Reshaping a nanobody against an Aequorivita RelE/ParE family toxin

The site on this target, a type II toxin-antitoxin system RelE/ParE family toxin from Aequorivita, posed a mixed chemical problem. Its helices set greasy phenylalanines and methionines among histidines and charged residues, while a neighbouring strand offered backbone hydrogen bonds. A binder had to cover the nonpolar patches without stranding the polar groups. All structures and binding outcomes here were computed from modelled interfaces, not measured.

Target sequence: MDFNLEFSREADIEFNTIDCFFCAIGVGARFHKDFHLQMMRIQSNPFQFQVRYGDIRIVHLKDFKYSIHYNVVNETITVLRILNQHQSY

Starting nanobody: QVQLQESGGGLVQAGGSLRLSCAASGSISSFFLTGWYRQAPGKLRELVAAITGRGRTDYADSVKGRFTISRDNAKNTVYLQMNSLKAEDTAVYYCNAFVRRGRTFRNYWGQGTQVTVSS

Predicted starting complex, target first:
């Protein structure tokens, strides 16, 4: 099954800020790779990660201290937030 | 719609070299990430090398120092130069493009090219 994959407006802003930071310190490609790998895990089976709060599921990046918060509605995966693991949500 | 076509696979002796090509139907500099994956029989597909739209690269630990990803934007082609090949590198190699348009993402895959390394 091929789920549609998109960012919320808030996640888009967060991603761009994080990407700008990691590109500036020279690890942008590693960040893109890590992010893509986690997005592929989500897209292959968005239900494999349990709901944590509300209807939201969380996947952690492997090499960076950030987490992808997403939900699944009507065959669309929406990344709602991309948060530092020390942030409240 | 992005289409990807791999070429350059084949049979090679251990210690040898191959160069894989992935021709894309779109502008590869506009892709979020382009990369090479491989899958050996009975194993999961694994990332080998990736290149961002800005040209930054990253590699799996198992291929660092032996493989080089590069691109030719004029030809919309991504390359994987594979040197010092080992039997463990035998796999089907797939080209992938992770493409962002606005806030949506799409994954595109080639059909794969077989690389076989004999001892």
């Amino acid at each position: 099954m091929d789920f549609n994959l998109e960012f919320s407006r808030e996640a888009d802003i967060e991603f761009n800020t994080i990407d700008c930071f990691f590109c500036a310190i020279g690890v942008g490609a590693r960040f893109h790779k890590d992010f893509h790998l986690q997005m592929m895990r989500i897209q292959s089976n968005p239900f494999q990660f349990q709901v944590r709060y509300g209807d939201i599921r969380i996947v952690h990046l492997k090499d960076f201290k950030y987490s992808i918060h997403y939900n699944v509605v009507n065959e669309t995966i929406t990344v709602l937030r991309i948060l530092n693991q020390h942030q409240s949500y | 719609q992005v289409q990807l076509q791999e070429s350059g696979g084949g049979l090679v002796q251990a210690g040898g070299s191959l160069r894989l090509s992935c021709a894309a139907s779109g502008s590869i500099s506009s892709f979020f990430l382009t990369g090479w994956y491989r899958q050996a029989p009975g194993k999961l597909r694994e990332l080998v090398a990736a290149i961002t739209g800005r040209g930054r690269t990253d590699y799996a630990d198992s291929v660092k120092g032996r493989f080089t990803i590069s691109r030719d934007n004029a030809k919309n082609t991504v390359y994987l130069q594979m040197n010092s090949l080992k039997a463990e590198d035998t796999a089907v190699y797939y080209c992938n493009a992770f493409v962002r348009r606005g806030r949506t993402f799409r994954n595109y895959w080639g059909q794969g090219t077989q690389v076989t390394v004999s001892s």

Numbering ran sequentially along each chain, without an antibody scheme. Initially, the binder's CDR1 and CDR2 loops and part of its framework lay against the helix carrying target H32, K33 and H36, while CDR3 paired with the strand at target L5 and F7. Replacements always refer to the binder, and each trial was built on the running best and compared with it.

In trial 1, L33->H/Y59->S/F98->L greatly weakened predicted binding. Binder L33 in CDR1 had rested on target H32 and H36, and F98 in CDR3 on target L5, F35, H36 and M39. Binder Y59 had only grazed the target. The variant found no reliable placement. Lost nonpolar coverage was a plausible cause, but no replacement could be singled out.

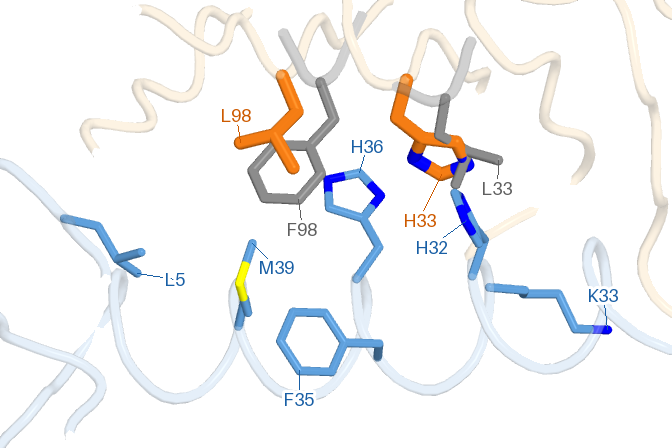
F98->L and L33->H near target H32, F35, H36 and M39, with old side chains gray, new ones orange and target residues blue. Throughout, dashed lines are the polar contacts of just the one model drawn; the text follows the consensus of the predictions, so the two can differ.

With R100->Y in trial 2, the modelled complex seemed far more loosely bound. This CDR3 arginine had formed a salt bridge with target D12. Tyrosine still touched target F7 and hydrogen-bonded to D12, but a neutral hydroxyl was probably a poor substitute for the positive charge. Binder F98 also slipped off target L5 and F35.

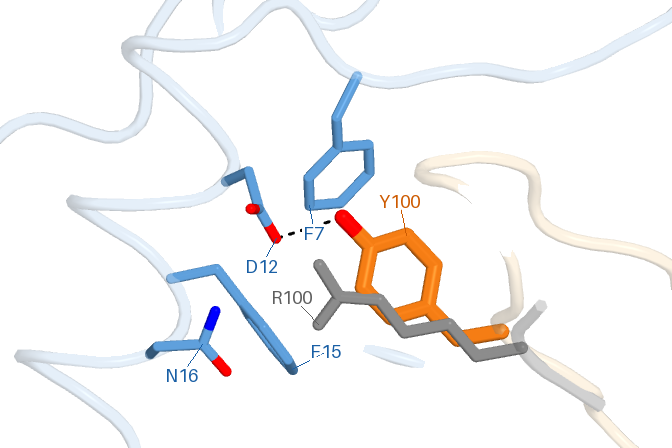
R100->Y near target F7, D12, F15 and N16.

Trial 3 tested L33->R, and predicted affinity improved. Leucine had simply leaned on target H32 and H36. Arginine lay along target H32 and K33 and hydrogen-bonded to H36, while binder Y37 lost its own bond to that histidine. A long chain with a polar tip apparently suited this partly polar surface. R33 was carried forward.

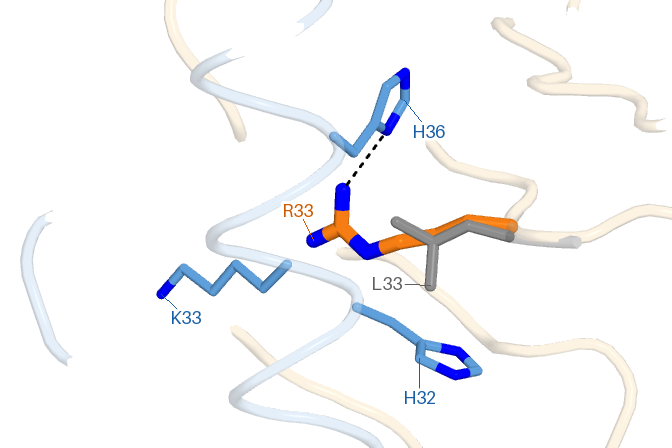
L33->R near target H32, K33 and H36.

Trial 4 brought T52->L, which badly hurt predicted binding. The small CDR2 threonine had sat against target A29, and the variant could not be placed with confidence. Leucine may have been too bulky for such a close approach to the helix.

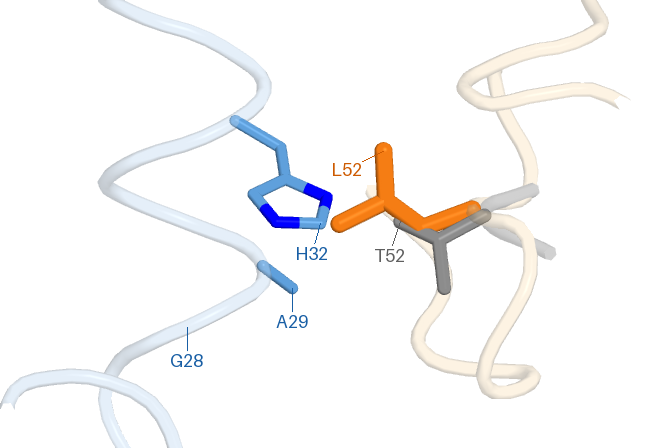
T52->L, laid onto the earlier design's pose, near target G28, A29 and H32.

The F32->L/R33->V/Y59->S/F98->P variant of trial 5 was severely impaired in predicted binding. It removed the binder's rings from target F15, H32, F35, H36 and M39, along with the arginine that bonded to H36. No dependable complex emerged, and the individual effects could not be separated.

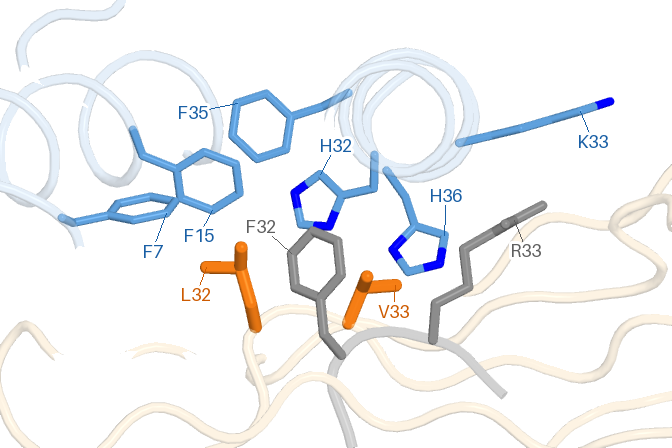
R33->V and F32->L near target F15, H32, F35 and H36.

In trial 6, F32->Y/R54->K/D58->G/N107->D sharply weakened computed binding. Binder F32 had nestled against target F15, H32 and F35, and N107 had hydrogen-bonded to target H36 and Q43. In CDR2, R54 had brushed target C23 and D58 had touched target K33. The variant's position was too uncertain to show which change mattered.

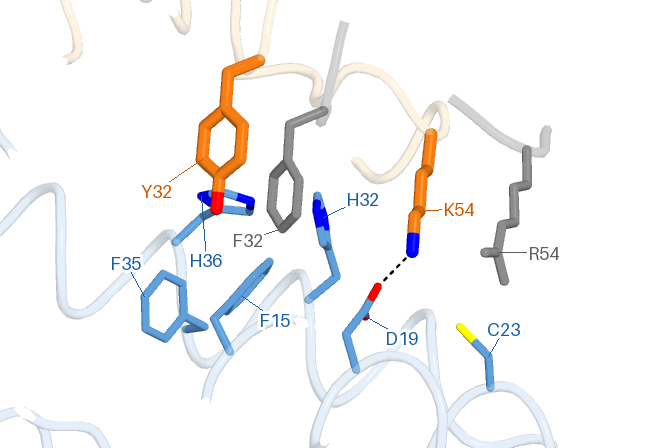
F32->Y and R54->K near target F15, C23, H32 and F35.

With R33->Y in trial 7, the predicted complex seemed much looser, and no convincing arrangement was found. A rigid ring perhaps could not follow the flexible arginine's path past target H32 and K33 to H36.

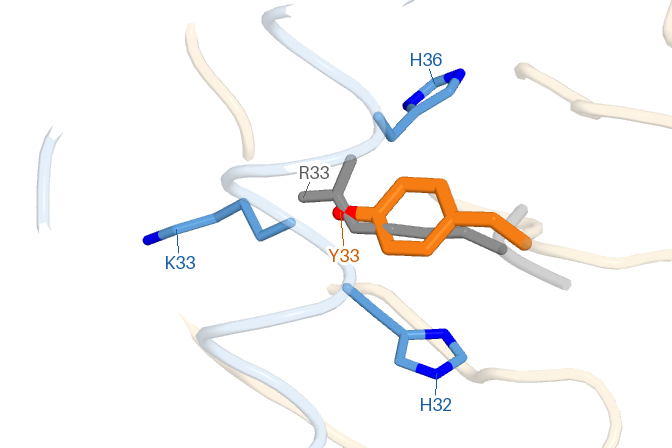
R33->Y near target H32, K33 and H36.

Trial 8 tested R103->V/F105->A, and expected affinity worsened greatly. These CDR3 residues had paired their backbones with target F7 and L5, respectively, while their side chains covered the strand and nearby helical residues. The variant had no trustworthy placement. Valine and alanine could in principle make the same backbone bonds, which suggested that side-chain coverage mattered too.

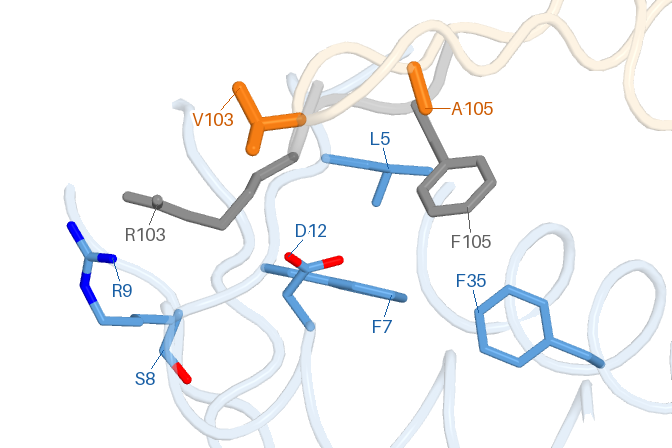
R103->V and F105->A, laid onto the earlier design's pose, near target L5, F7, R9 and D12.

Next came R33->K/R100->L in trial 9, which did heavy damage to predicted binding. Lysine kept the charge but lacked the broad arginine tip that had bonded to target H36. Leucine could replace neither the salt bridge to target D12 nor a hydrogen bond to target N16. With no settled model, either could have been responsible.

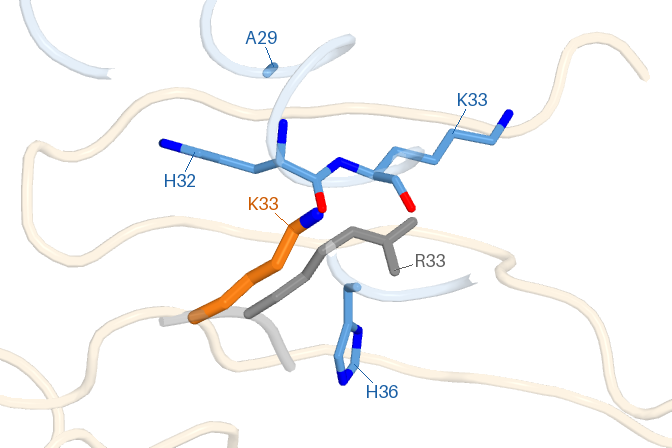
R33->K near target H32, K33 and H36.

The R56->E/D58->Y variant of trial 10 was improved in predicted binding. In CDR2, R56 had touched target A29, whereas glutamate hydrogen-bonded to target H32 and lay against K33, a plausibly friendlier setting for an acid. Aspartate had touched only target K33, whereas tyrosine bonded to its backbone and also reached H36, L37 and M40. The binder shifted, moving its F32 from target F15, H32 and F35 to H36 and M39. Both replacements were kept, their separate contributions unknown.

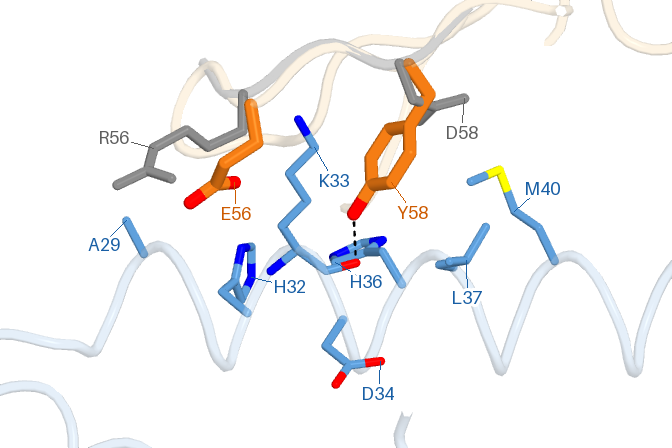
D58->Y and R56->E near target H32, K33, H36, L37 and M40, with the old binder laid onto the new pose.

In trial 11, F105->W greatly weakened modelled binding. Tryptophan kept the backbone bond to target L5 and the packing on L5 and F7, but gained nothing. Binder F32 and F98 lost target M39, and Y58 lost target L37. In this arrangement, the larger ring may have disturbed the fit elsewhere.

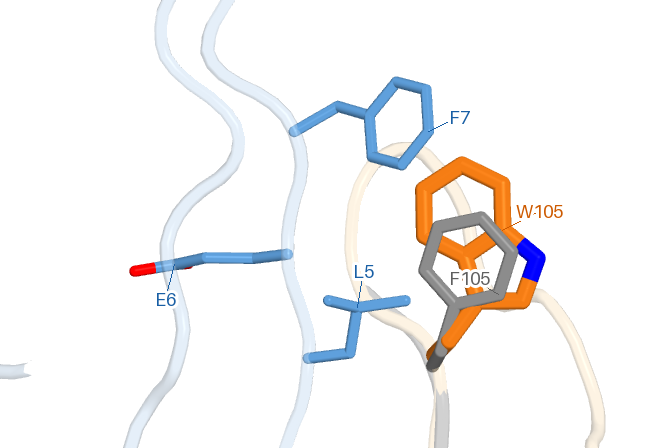
F105->W near target L5, E6 and F7.

With T104->R/F105->L in trial 12, the computed complex seemed more loosely bound. Binder T104 had hardly met the strand, while arginine formed a salt bridge with target E6. Leucine preserved the phenylalanine's strand contacts. However, binder F32 and F98 left target M39, and R33 lost its bond to target H36, losses that apparently outweighed the new charge pair.

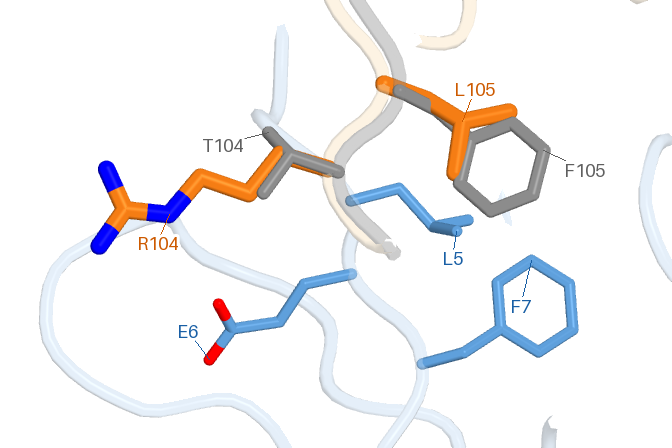
F105->L and T104->R near target L5, E6 and F7.

Trial 13 tested N107->F, and predicted affinity worsened sharply. In the shifted arrangement, this CDR3 asparagine had touched target D2. Phenylalanine lay against target Q43 instead, and binder F32 lost target M39. A greasy ring may have suited these polar neighbours poorly, though the contacts hardly explained so large a drop.

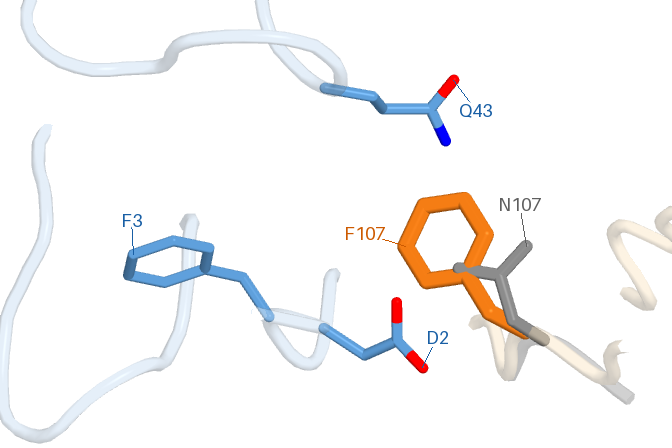
N107->F near target D2, F3 and Q43.

Trial 14 brought Y58->D/R103->Y/T104->I/F105->W, which helped predicted binding. Restoring aspartate gave up the tyrosine's broad helix contacts, and the binder shifted again, returning its F32 to target F15, H32 and F35. Binder Y103 kept the backbone pairing with target F7 and packed on R9 and D12, without placing a positive charge beside R9. Binder I104 remained peripheral. W105 now reached beyond target L5 and F7 to F15, F35 and M39.

The tryptophan that had fared badly alone thus reached a hydrophobic cluster here, suggesting that its value depended on how the binder sat. No replacement could claim sole credit, and this variant became the running best.

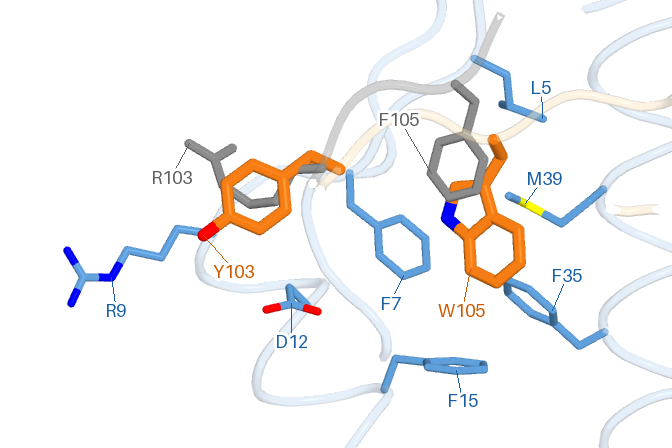
R103->Y and F105->W near target L5, F7, R9, F15, F35 and M39.

The F32->E/Y103->R/I104->L/N107->H variant of trial 15 was heavily impaired in predicted binding. Glutamate lost target F15 and F35 and brought a negative charge near target D19, a likely penalty, though not an isolated one. Binder R103 kept the strand pairing, and L104 stayed marginal. H107 retained the asparagine's hydrogen bond to target Q43 but not that to H36.

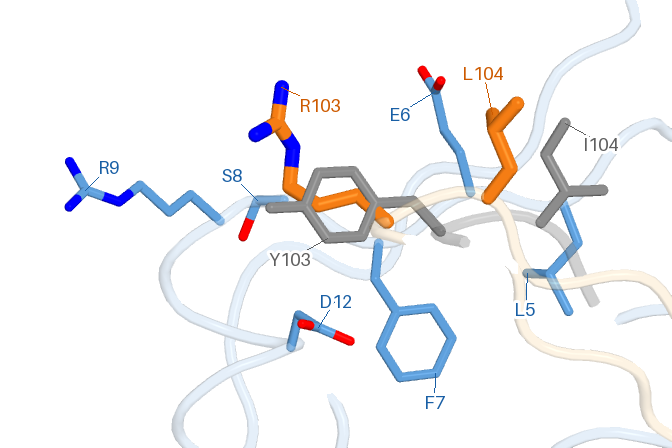
Y103->R and I104->L near target L5, E6, F7, R9 and D12.

In trial 16, R33->W/T52->S greatly weakened expected binding. Tryptophan covered target H32, K33 and H36 but lacked the arginine's hydrogen bond. Serine, a methyl group smaller than threonine, lost steady contact with target A29 and H32. Either loss could have contributed.

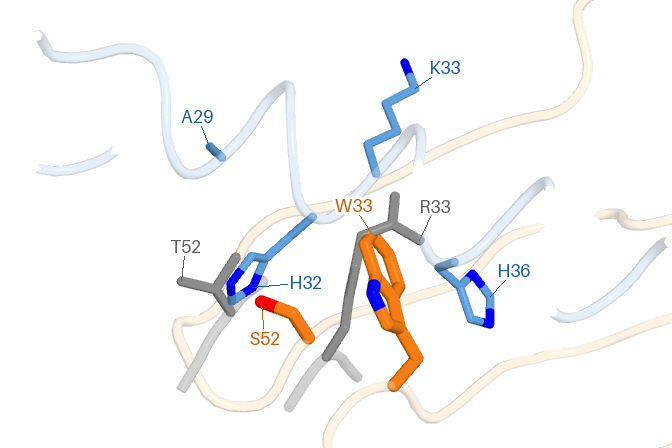
R33->W and T52->S near target A29, H32, K33 and H36.

With R33->E/R101->P/Y103->R/I104->T in trial 17, the modelled complex seemed far more loosely bound. Glutamate still hydrogen-bonded to target H36 and added a bond to the backbone of target K33, so bonding to that histidine did not guarantee a good result. Binder R103 again put like charge beside target R9, a possible cost, while positions 101 and 104 had little or no contact before or after.

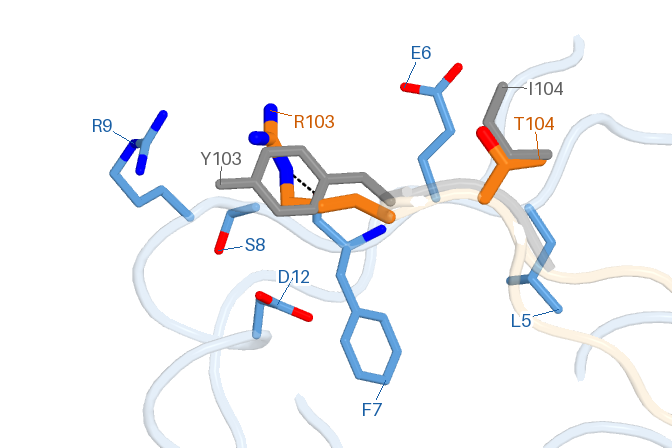
Y103->R and I104->T near target E6, F7, R9 and D12.

The overall best was the trial 14 design, predicted to bind far better than the start through a confidently modelled interface. It carried L33->R/R56->E/R103->Y/T104->I/F105->W.

Final nanobody: QVQLQESGGGLVQAGGSLRLSCAASGSISSFFRTGWYRQAPGKLRELVAAITGRGETDYADSVKGRFTISRDNAKNTVYLQMNSLKAEDTAVYYCNAFVRRGYIWRNYWGQGTQVTVSS

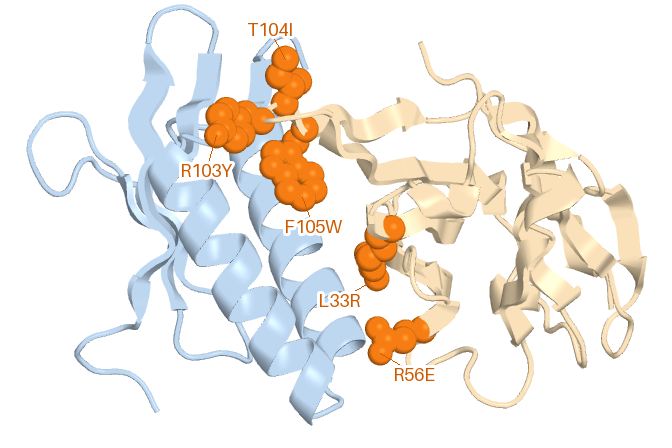
The whole final complex, with the target pale blue, the binder pale orange and side chains differing from the start as orange spheres.

The predictions favored a binder that gripped both strand and helices. Binder positions 103 and 105 supplied backbone pairing with target F7 and L5, and aromatic rings at 32, 98 and 105 shared the patch around target F15, F35 and M39. Arginine was preferred at 33, bonding to target H36, and at 100, opposite target D12. Compact T52 fitted against target A29, and polar N107 met target H36 and Q43. E56, Y103 and W105 were supported only in combination with other changes.

The predictions argued against an aromatic ring at 33 or 107, extra bulk at 52 and loss of the charge at 100. Less directly, they discouraged shrinking the aromatic residues or placing like charges beside target R9 and D19. A large ring at 105 was favored only in a setting where it reached the target's hydrophobic cluster.